Ranking minibinder variants against a SnoaL-like domain-containing protein

Our target was a SnoaL-like domain-containing protein, with this sequence: MELPKVVARFVETQNNYDSKAYTECFTESAIVHDEGKVHTGKHEIRQWIEHANEAYQSSMEPLKYEESGSTGVLTARVSGTFPGSPIVLQFHLGLANDLIDSLKVAG

The starting minibinder, our first baseline, was: MSERERREARIRQIRRLLPAAKAKLREEARNMEDTFRELMKAKREGDAAGIEDYQFLHEAAAFFFDFFANGYIGLLEELPRLLAA

Co-folded model of the target and the binder:
Amino acid sequence: MELPKVVARFVETQNNYDSKAYTECFTESAIVHDEGKVHTGKHEIRQWIEHANEAYQSSMEPLKYEESGSTGVLTARVSGTFPGSPIVLQFHLGLANDLIDSLKVAG
Amino acid sequence: MSERERREARIRQIRRLLPAAKAKLREEARNMEDTFRELMKAKREGDAAGIEDYQFLHEAAAFFFDFFANGYIGLLEELPRLLAA
Repeated sequence: MELPKVVARFVETQNNYDSKAYTECFTESAIVHDEGKVHTGKHEIRQWIEHANEAYQSSMEPLKYEESGSTGVLTARVSGTFPGSPIVLQFHLGLANDLIDSLKVAG
Repeated sequence: MSERERREARIRQIRRLLPAAKAKLREEARNMEDTFRELMKAKREGDAAGIEDYQFLHEAAAFFFDFFANGYIGLLEELPRLLAA
């Protein structure tokens, strides 16, 4: 499977639980929508991913990536310590200047 | 590991998971309620961008609520089967 460089790094840094490197995949003003909540900017995004990593120790297996213009949808199997694991999720990525400017997580 | 030992370990695991699973489900219910409230507010105010954003967020919150609800129910159904064996 071929992924844009930043998307591949997004997956890699999630799987390494490297919250600093994960956050560097995003633009300064990036917005994340996850579980009905909004996280704006790198500071909130880092806190969000640190909390999520602590809670669930999730790993991500890419299944499919579909690109349209400056957007892409990464379908991935996410495994973690949460009940009902694993889950297949869609990561709707808006890309700007080889960084993630928008992430919307859906099922 | 014996079948009995595996069963007993799973029972202990489920008992540990249940409080957190219930707490997570309550959190997802709040997220669903909050996003619905914001969606209704956006509709009242004619905020087209807010309608689009909160429609997506509310649908996502409902998906996560359903997922975690099924996970919690699965634990509640598995436990008595293990205890009866």

Every structure and outcome here came from a computer prediction, and none from the bench.

The first mutant had arginine in place of Lys24 and lysine in place of Leu57, and it ranked far worse. In the baseline, Lys24 formed a salt bridge with the target's Glu35 and lay against its Tyr56, while Leu57 covered its His33, Gly36 and Val38. The mutant could not be placed reliably. Arginine keeps the positive charge, so a new charge at the closely packed position 57 was the likelier problem.

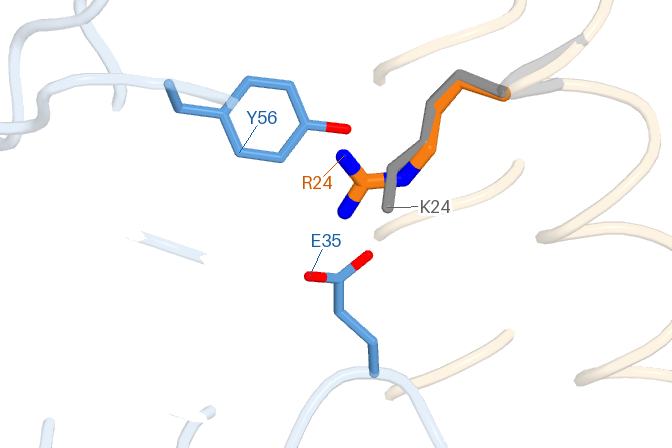
Arginine in place of Lys24, overlaid on the baseline near target Glu35 and Tyr56, with the old side chain gray, the new one orange and the target blue. The close-ups each come from a single predicted structure, whose polar contacts are dashed; the text counts only contacts that most of the models share.

Next came methionine in place of Phe56 and proline in place of Leu75, a pair predicted to impair binding severely. Phe56 had rested on the target's Lys104 and Ala106, and Leu75 on its Pro83. No dependable complex emerged, perhaps because methionine lacks a flat ring, or because proline disrupted the binder's second helix.

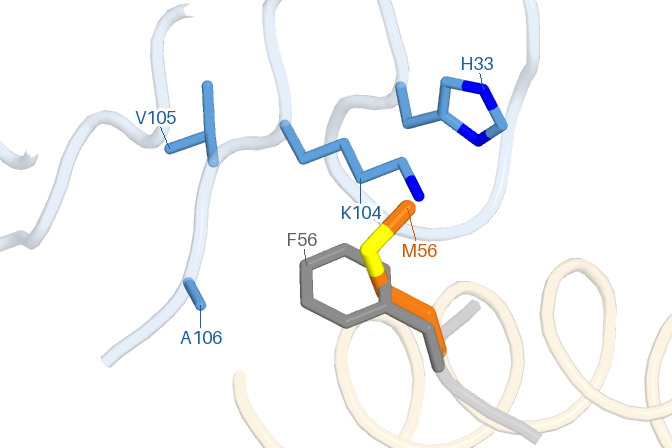
Methionine in place of Phe56, overlaid on the baseline near target Lys104 and Ala106.

With glutamine in place of Thr35 and serine in place of Phe63, the modelled interface deteriorated sharply. The binder's Thr35 had touched target Gly36, and Phe63 had sat against target Ile87, Leu89 and Gly107. The new arrangement was uncertain, but a small, polar serine would cover that greasy patch poorly.

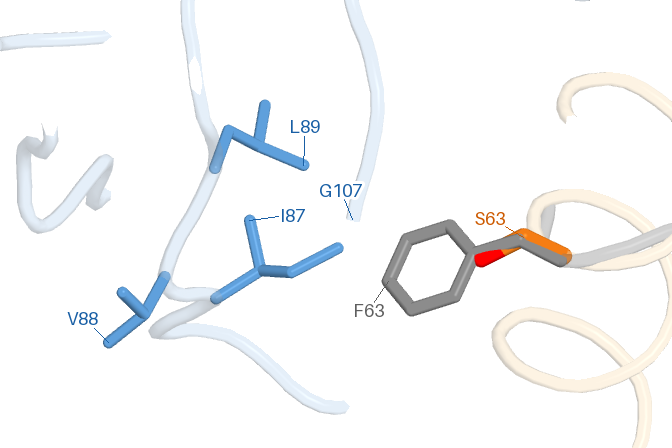
Serine in place of Phe63, overlaid on the baseline near target Ile87, Leu89 and Gly107.

Tyrosine in place of Lys24, with alanine in place of Phe63, also ranked far worse and left the binder's position in doubt. Tyrosine cannot form the salt bridge to target Glu35, and alanine offers little bulk to target Ile87 and Leu89. Either loss could have been responsible.

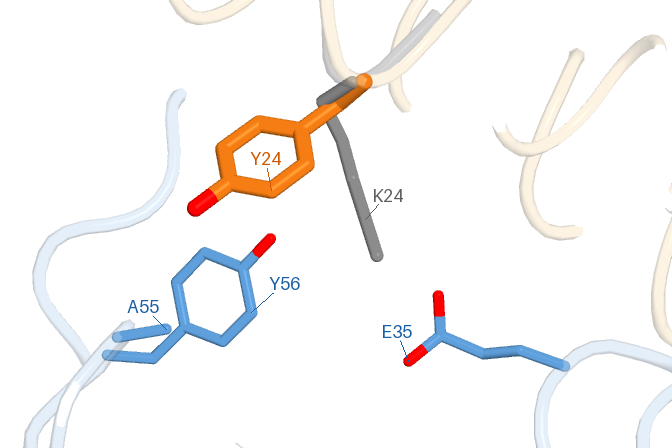
Tyrosine in place of Lys24, overlaid on the baseline near target Glu35 and Tyr56.

The following mutant carried aspartate in place of Phe56 and isoleucine in place of Phe67. It underperformed badly in silico, with no trustworthy placement. It gave up both the ring beside the target's Lys104 and Ala106 and the ring against its Phe82, Gly84 and Ile87. A short, charged aspartate probably could not supply that kind of packing, even near a lysine.

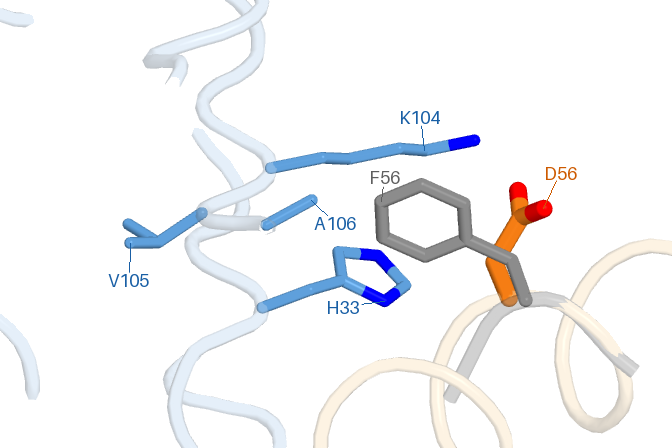
Aspartate in place of Phe56, overlaid on the baseline near target Lys104 and Ala106.

Histidine in place of Glu28 and valine in place of Phe67 ranked worse. His28 still touched target Glu35, without the like charge, but Val67 reached only target Ile87, losing Phe82 and Gly84. Elsewhere, the binder's Phe63 slipped off Ile87 and its Thr35 off target Gly36, although its Phe68 gained target Tyr56. The lost packing may have outweighed any relief from repulsion.

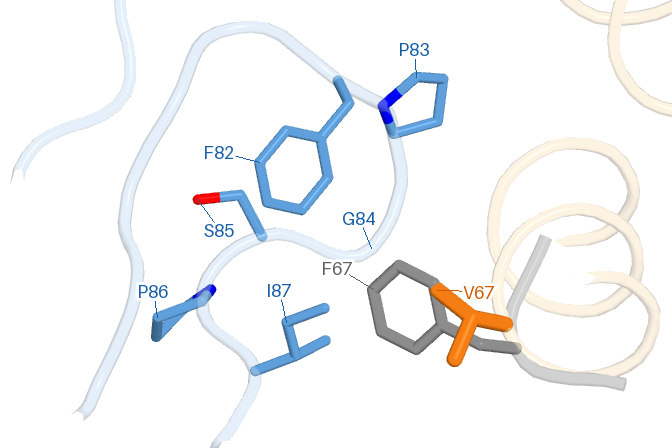
Valine in place of Phe67, near target Phe82, Gly84 and Ile87.

Serine in place of Phe63, now with aspartate in place of Phe67, was predicted to impair binding greatly. Both rings had leaned on target Ile87, and without them the prediction found no convincing fit. Small polar groups presumably suited this nonpolar surface poorly.

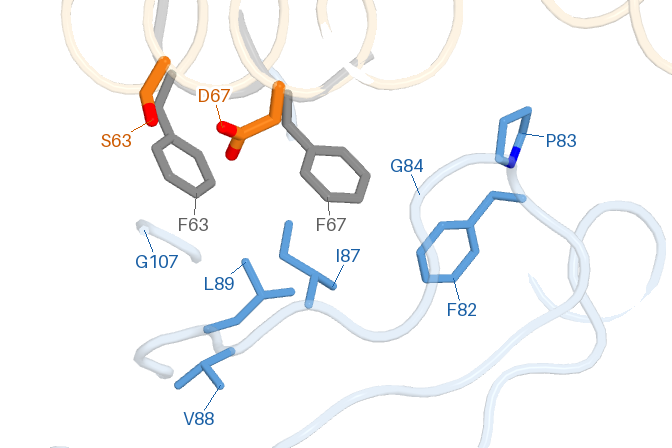
Serine in place of Phe63 and aspartate in place of Phe67, overlaid on the baseline near target Phe82, Ile87 and Leu89.

Then came tyrosine in place of Ala61 and histidine in place of Phe68, which ranked far worse. Ala61 had only grazed target Gly36, while Phe68 had met target Phe82. With no reliable structure, we could only suspect crowding by tyrosine, or poorer packing by the more polar histidine.

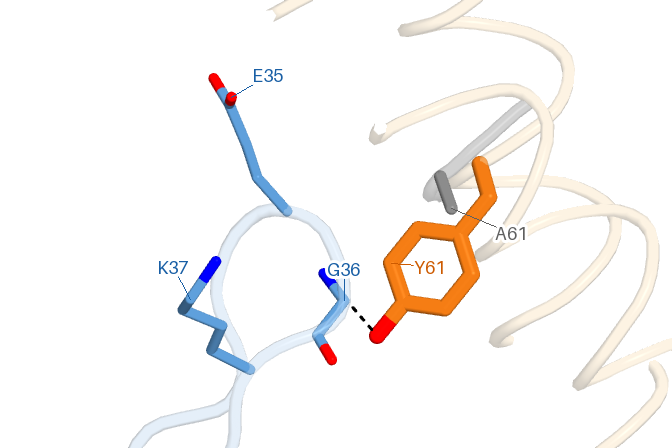
Tyrosine in place of Ala61, near target Glu35, Gly36 and Lys37.

Leucine in place of Ala21 and histidine in place of Leu57 underperformed by a wide margin in silico. Ala21 had just brushed target Pro83, whereas Leu57 had nestled against target His33, Gly36 and Val38. The mutant's placement was unresolved, but a polar ring may have fitted badly where leucine had been.

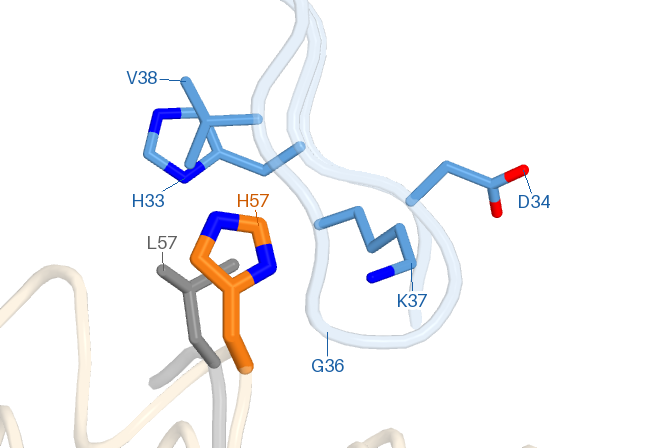
Histidine in place of Leu57, overlaid on the baseline near target His33, Gly36 and Val38.

With aspartate in place of Leu57 and leucine in place of Gly71, the modelled interface deteriorated so far that no credible arrangement remained. Aspartate would bring a charge toward target Val38, and leucine would add bulk where glycine had skimmed target Pro83 and Gly84. Every polar replacement of Leu57 had fared badly, though always alongside another change.

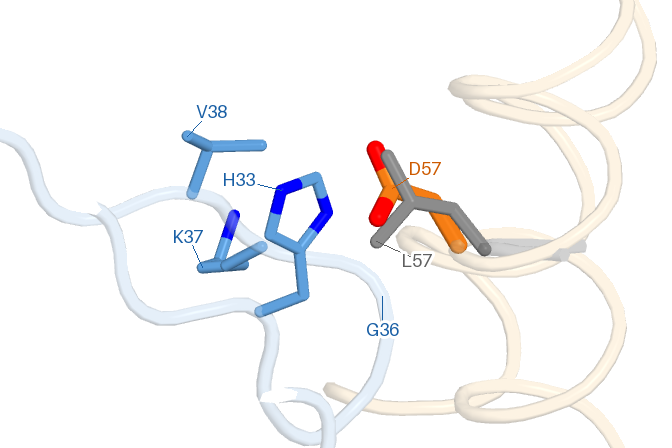
Aspartate in place of Leu57, overlaid on the baseline near target His33, Gly36 and Val38.

Tyrosine in place of both Phe56 and Phe67 ranked far worse. Each ring gained only a hydroxyl, yet the binder could no longer be positioned with confidence. Perhaps the site by target Ala106, or the one by target Phe82, could not accommodate that polar tip.

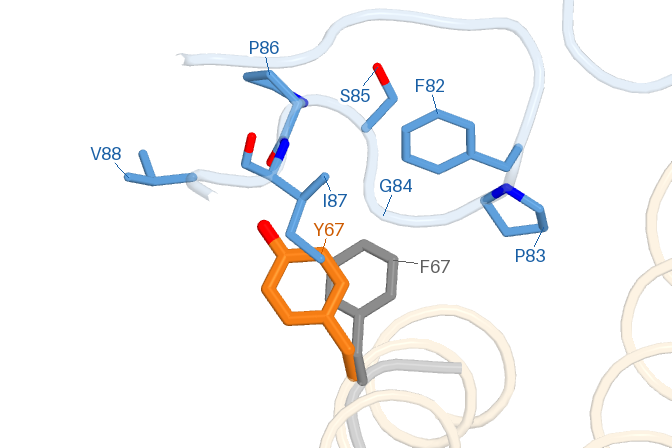
Tyrosine in place of Phe67, overlaid on the baseline near target Phe82, Gly84 and Ile87.

Glutamate in place of Asp53 and leucine in place of Phe67 ranked better. Asp53 had scarcely reached target Lys104, whereas the longer Glu53 lay against target His33. Leu67 kept only target Ile87, but the binder's Phe68 gained target Tyr56 and Pro83, while its Phe64 lost target Leu89. The gains plausibly paid for the missing ring. This mutant became the baseline.

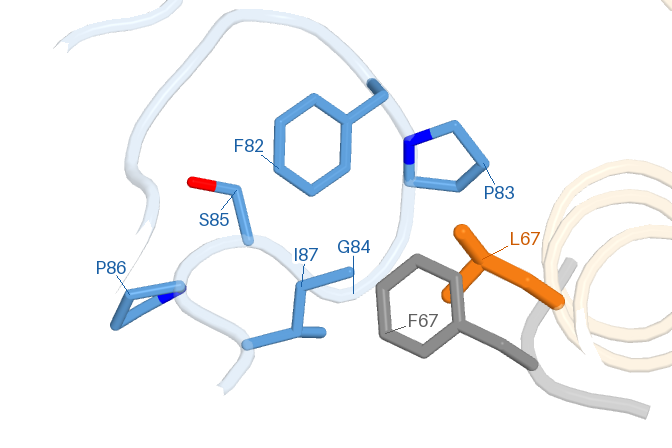
Leucine in place of Phe67, near target Phe82, Gly84 and Ile87.

On that background, leucine in place of Glu28 and asparagine in place of Ala60 were predicted to improve binding. Leu28 packed against target Glu35, where glutamate had presented a like charge. Ala60 had hardly met target Val105, but Asn60 hydrogen-bonded to the target's backbone at Glu35, Gly36 and Val105, a natural role for an amide. The binder's Phe56 and Leu57 also gained packing on target His33 and Val38, respectively, although its Thr35 left Gly36 and its Glu27 came near Glu35. Either change might have driven the improvement, and both entered the baseline.

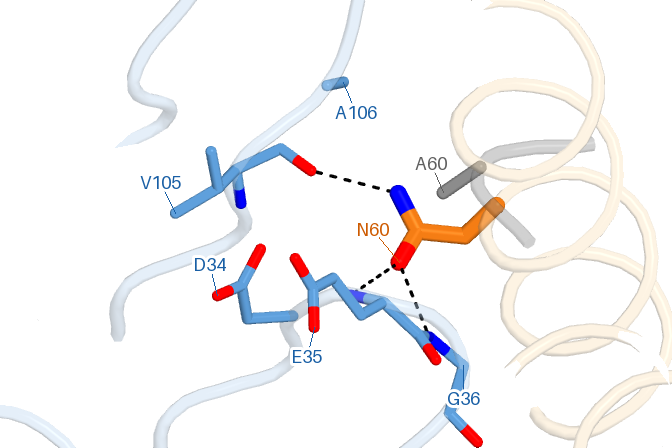
Asparagine in place of Ala60, near target Glu35, Gly36 and Val105.

Glutamine in place of Leu17 and leucine in place of Ala21 left the ranking essentially unchanged. Position 17 stayed at the fringe of target Thr81. Leu21 settled on target Pro83 as the binder's Leu75 left it, possibly an even trade. Neither change was kept.

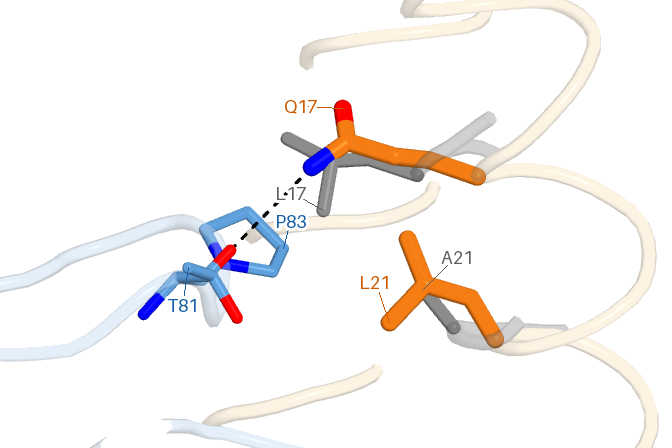
Glutamine in place of Leu17 and leucine in place of Ala21, near target Thr81 and Pro83.

Tyrosine in place of Phe63 and tryptophan in place of Leu67 ranked about level with the baseline. Tyr63 held target Gly107 but lost Ile87 and Leu89. Trp67 reached target Gly84 as well as Ile87, while the binder's Phe68 lost target Pro83. The large rings may have preserved enough coverage overall, but they were not carried forward.

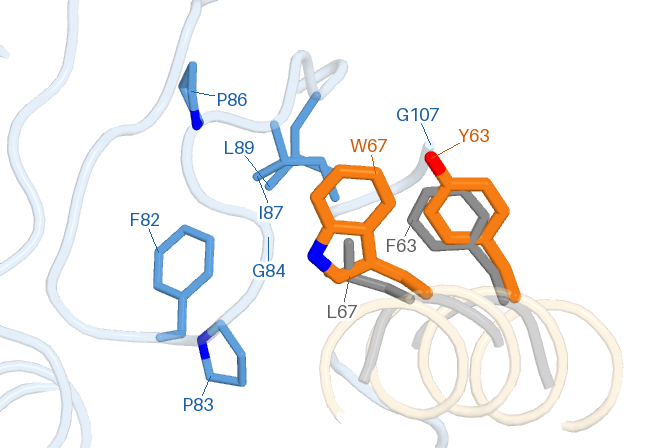
Tyrosine in place of Phe63 and tryptophan in place of Leu67, near target Gly84, Ile87, Leu89 and Gly107.

A mutant with leucine in place of Ala61 and histidine in place of Phe63 underperformed heavily in silico, and its geometry was unreliable. Ala61 had lightly touched target Glu35 and Gly36, so leucine may have crowded that loop. Histidine may also have been too small and polar for the patch around target Ile87 and Leu89.

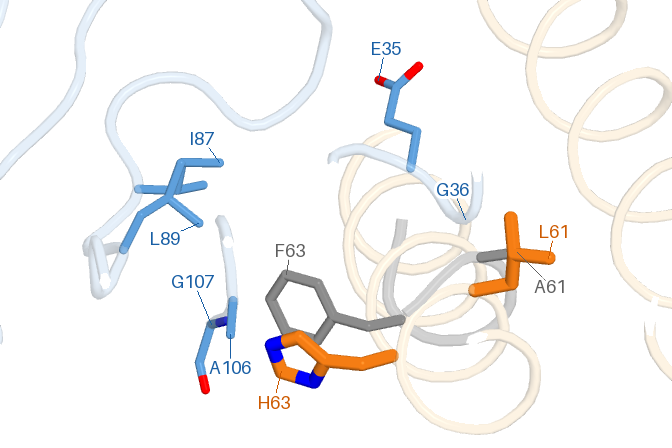
Leucine in place of Ala61 and histidine in place of Phe63, near target Glu35, Gly36, Ile87 and Leu89.

With threonine in place of Ala21 and phenylalanine in place of Leu67, the modelled interface improved. Thr21 rested on target Pro83, which alanine had only brushed, and the restored Phe67 spanned target Phe82, Gly84 and Ile87, where leucine had reached Ile87 alone. Fuller coverage of this loop was the likely reason, and both changes were kept.

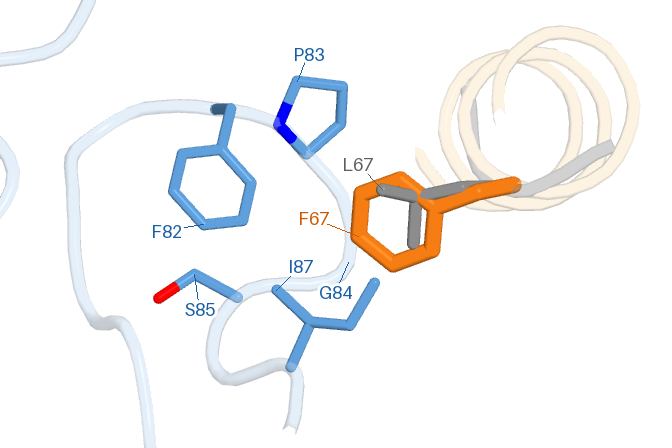
Phenylalanine in place of Leu67, near target Phe82, Gly84 and Ile87.

That mutant was the best overall. It ranked far better than the start and had a confidently predicted interface, with Thr21, Leu28, Glu53 and Asn60 as its net changes.

Its sequence was: MSERERREARIRQIRRLLPATKAKLRELARNMEDTFRELMKAKREGDAAGIEEYQFLHENAAFFFDFFANGYIGLLEELPRLLAA

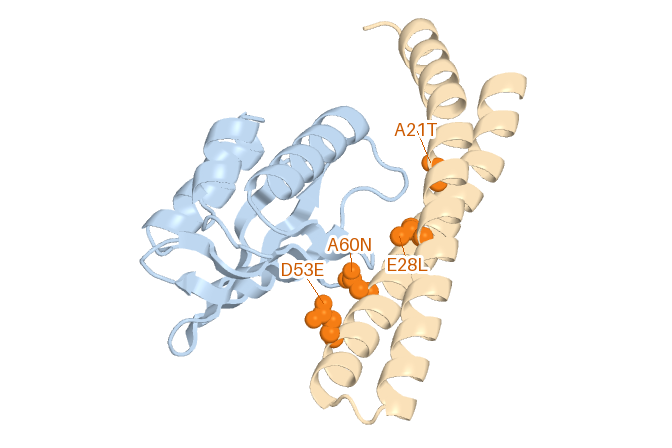
The whole final complex, with the target pale blue, the binder pale orange and the side chains that differ from the start as orange spheres.

So what did this target want? The predictions favored a broad nonpolar face on the binder's second helix: Phe56 and Leu57 around the target's His33, Val38 and Ala106, and Phe63, Phe64, Phe67 and Phe68 across its Phe82, Ile87 and Leu89. Position 67 had some latitude, since leucine and tryptophan were tolerated in particular pairings. Among polar groups, the best design used Asn60 to hydrogen-bond to the target's backbone and Glu53 to its His33. From the first helix, Lys24, Leu28 and Asn31 offered target Glu35 a positive charge, neutral packing and a backbone hydrogen bond, while Thr21 met target Pro83.

The predictions disfavored mutants with polar or charged residues at binder position 57, side chains smaller than phenylalanine at 63, bulk at 61, replacements of Phe56, or proline within the second helix. Because every change came with a partner, these preferences remained inferences from pairs.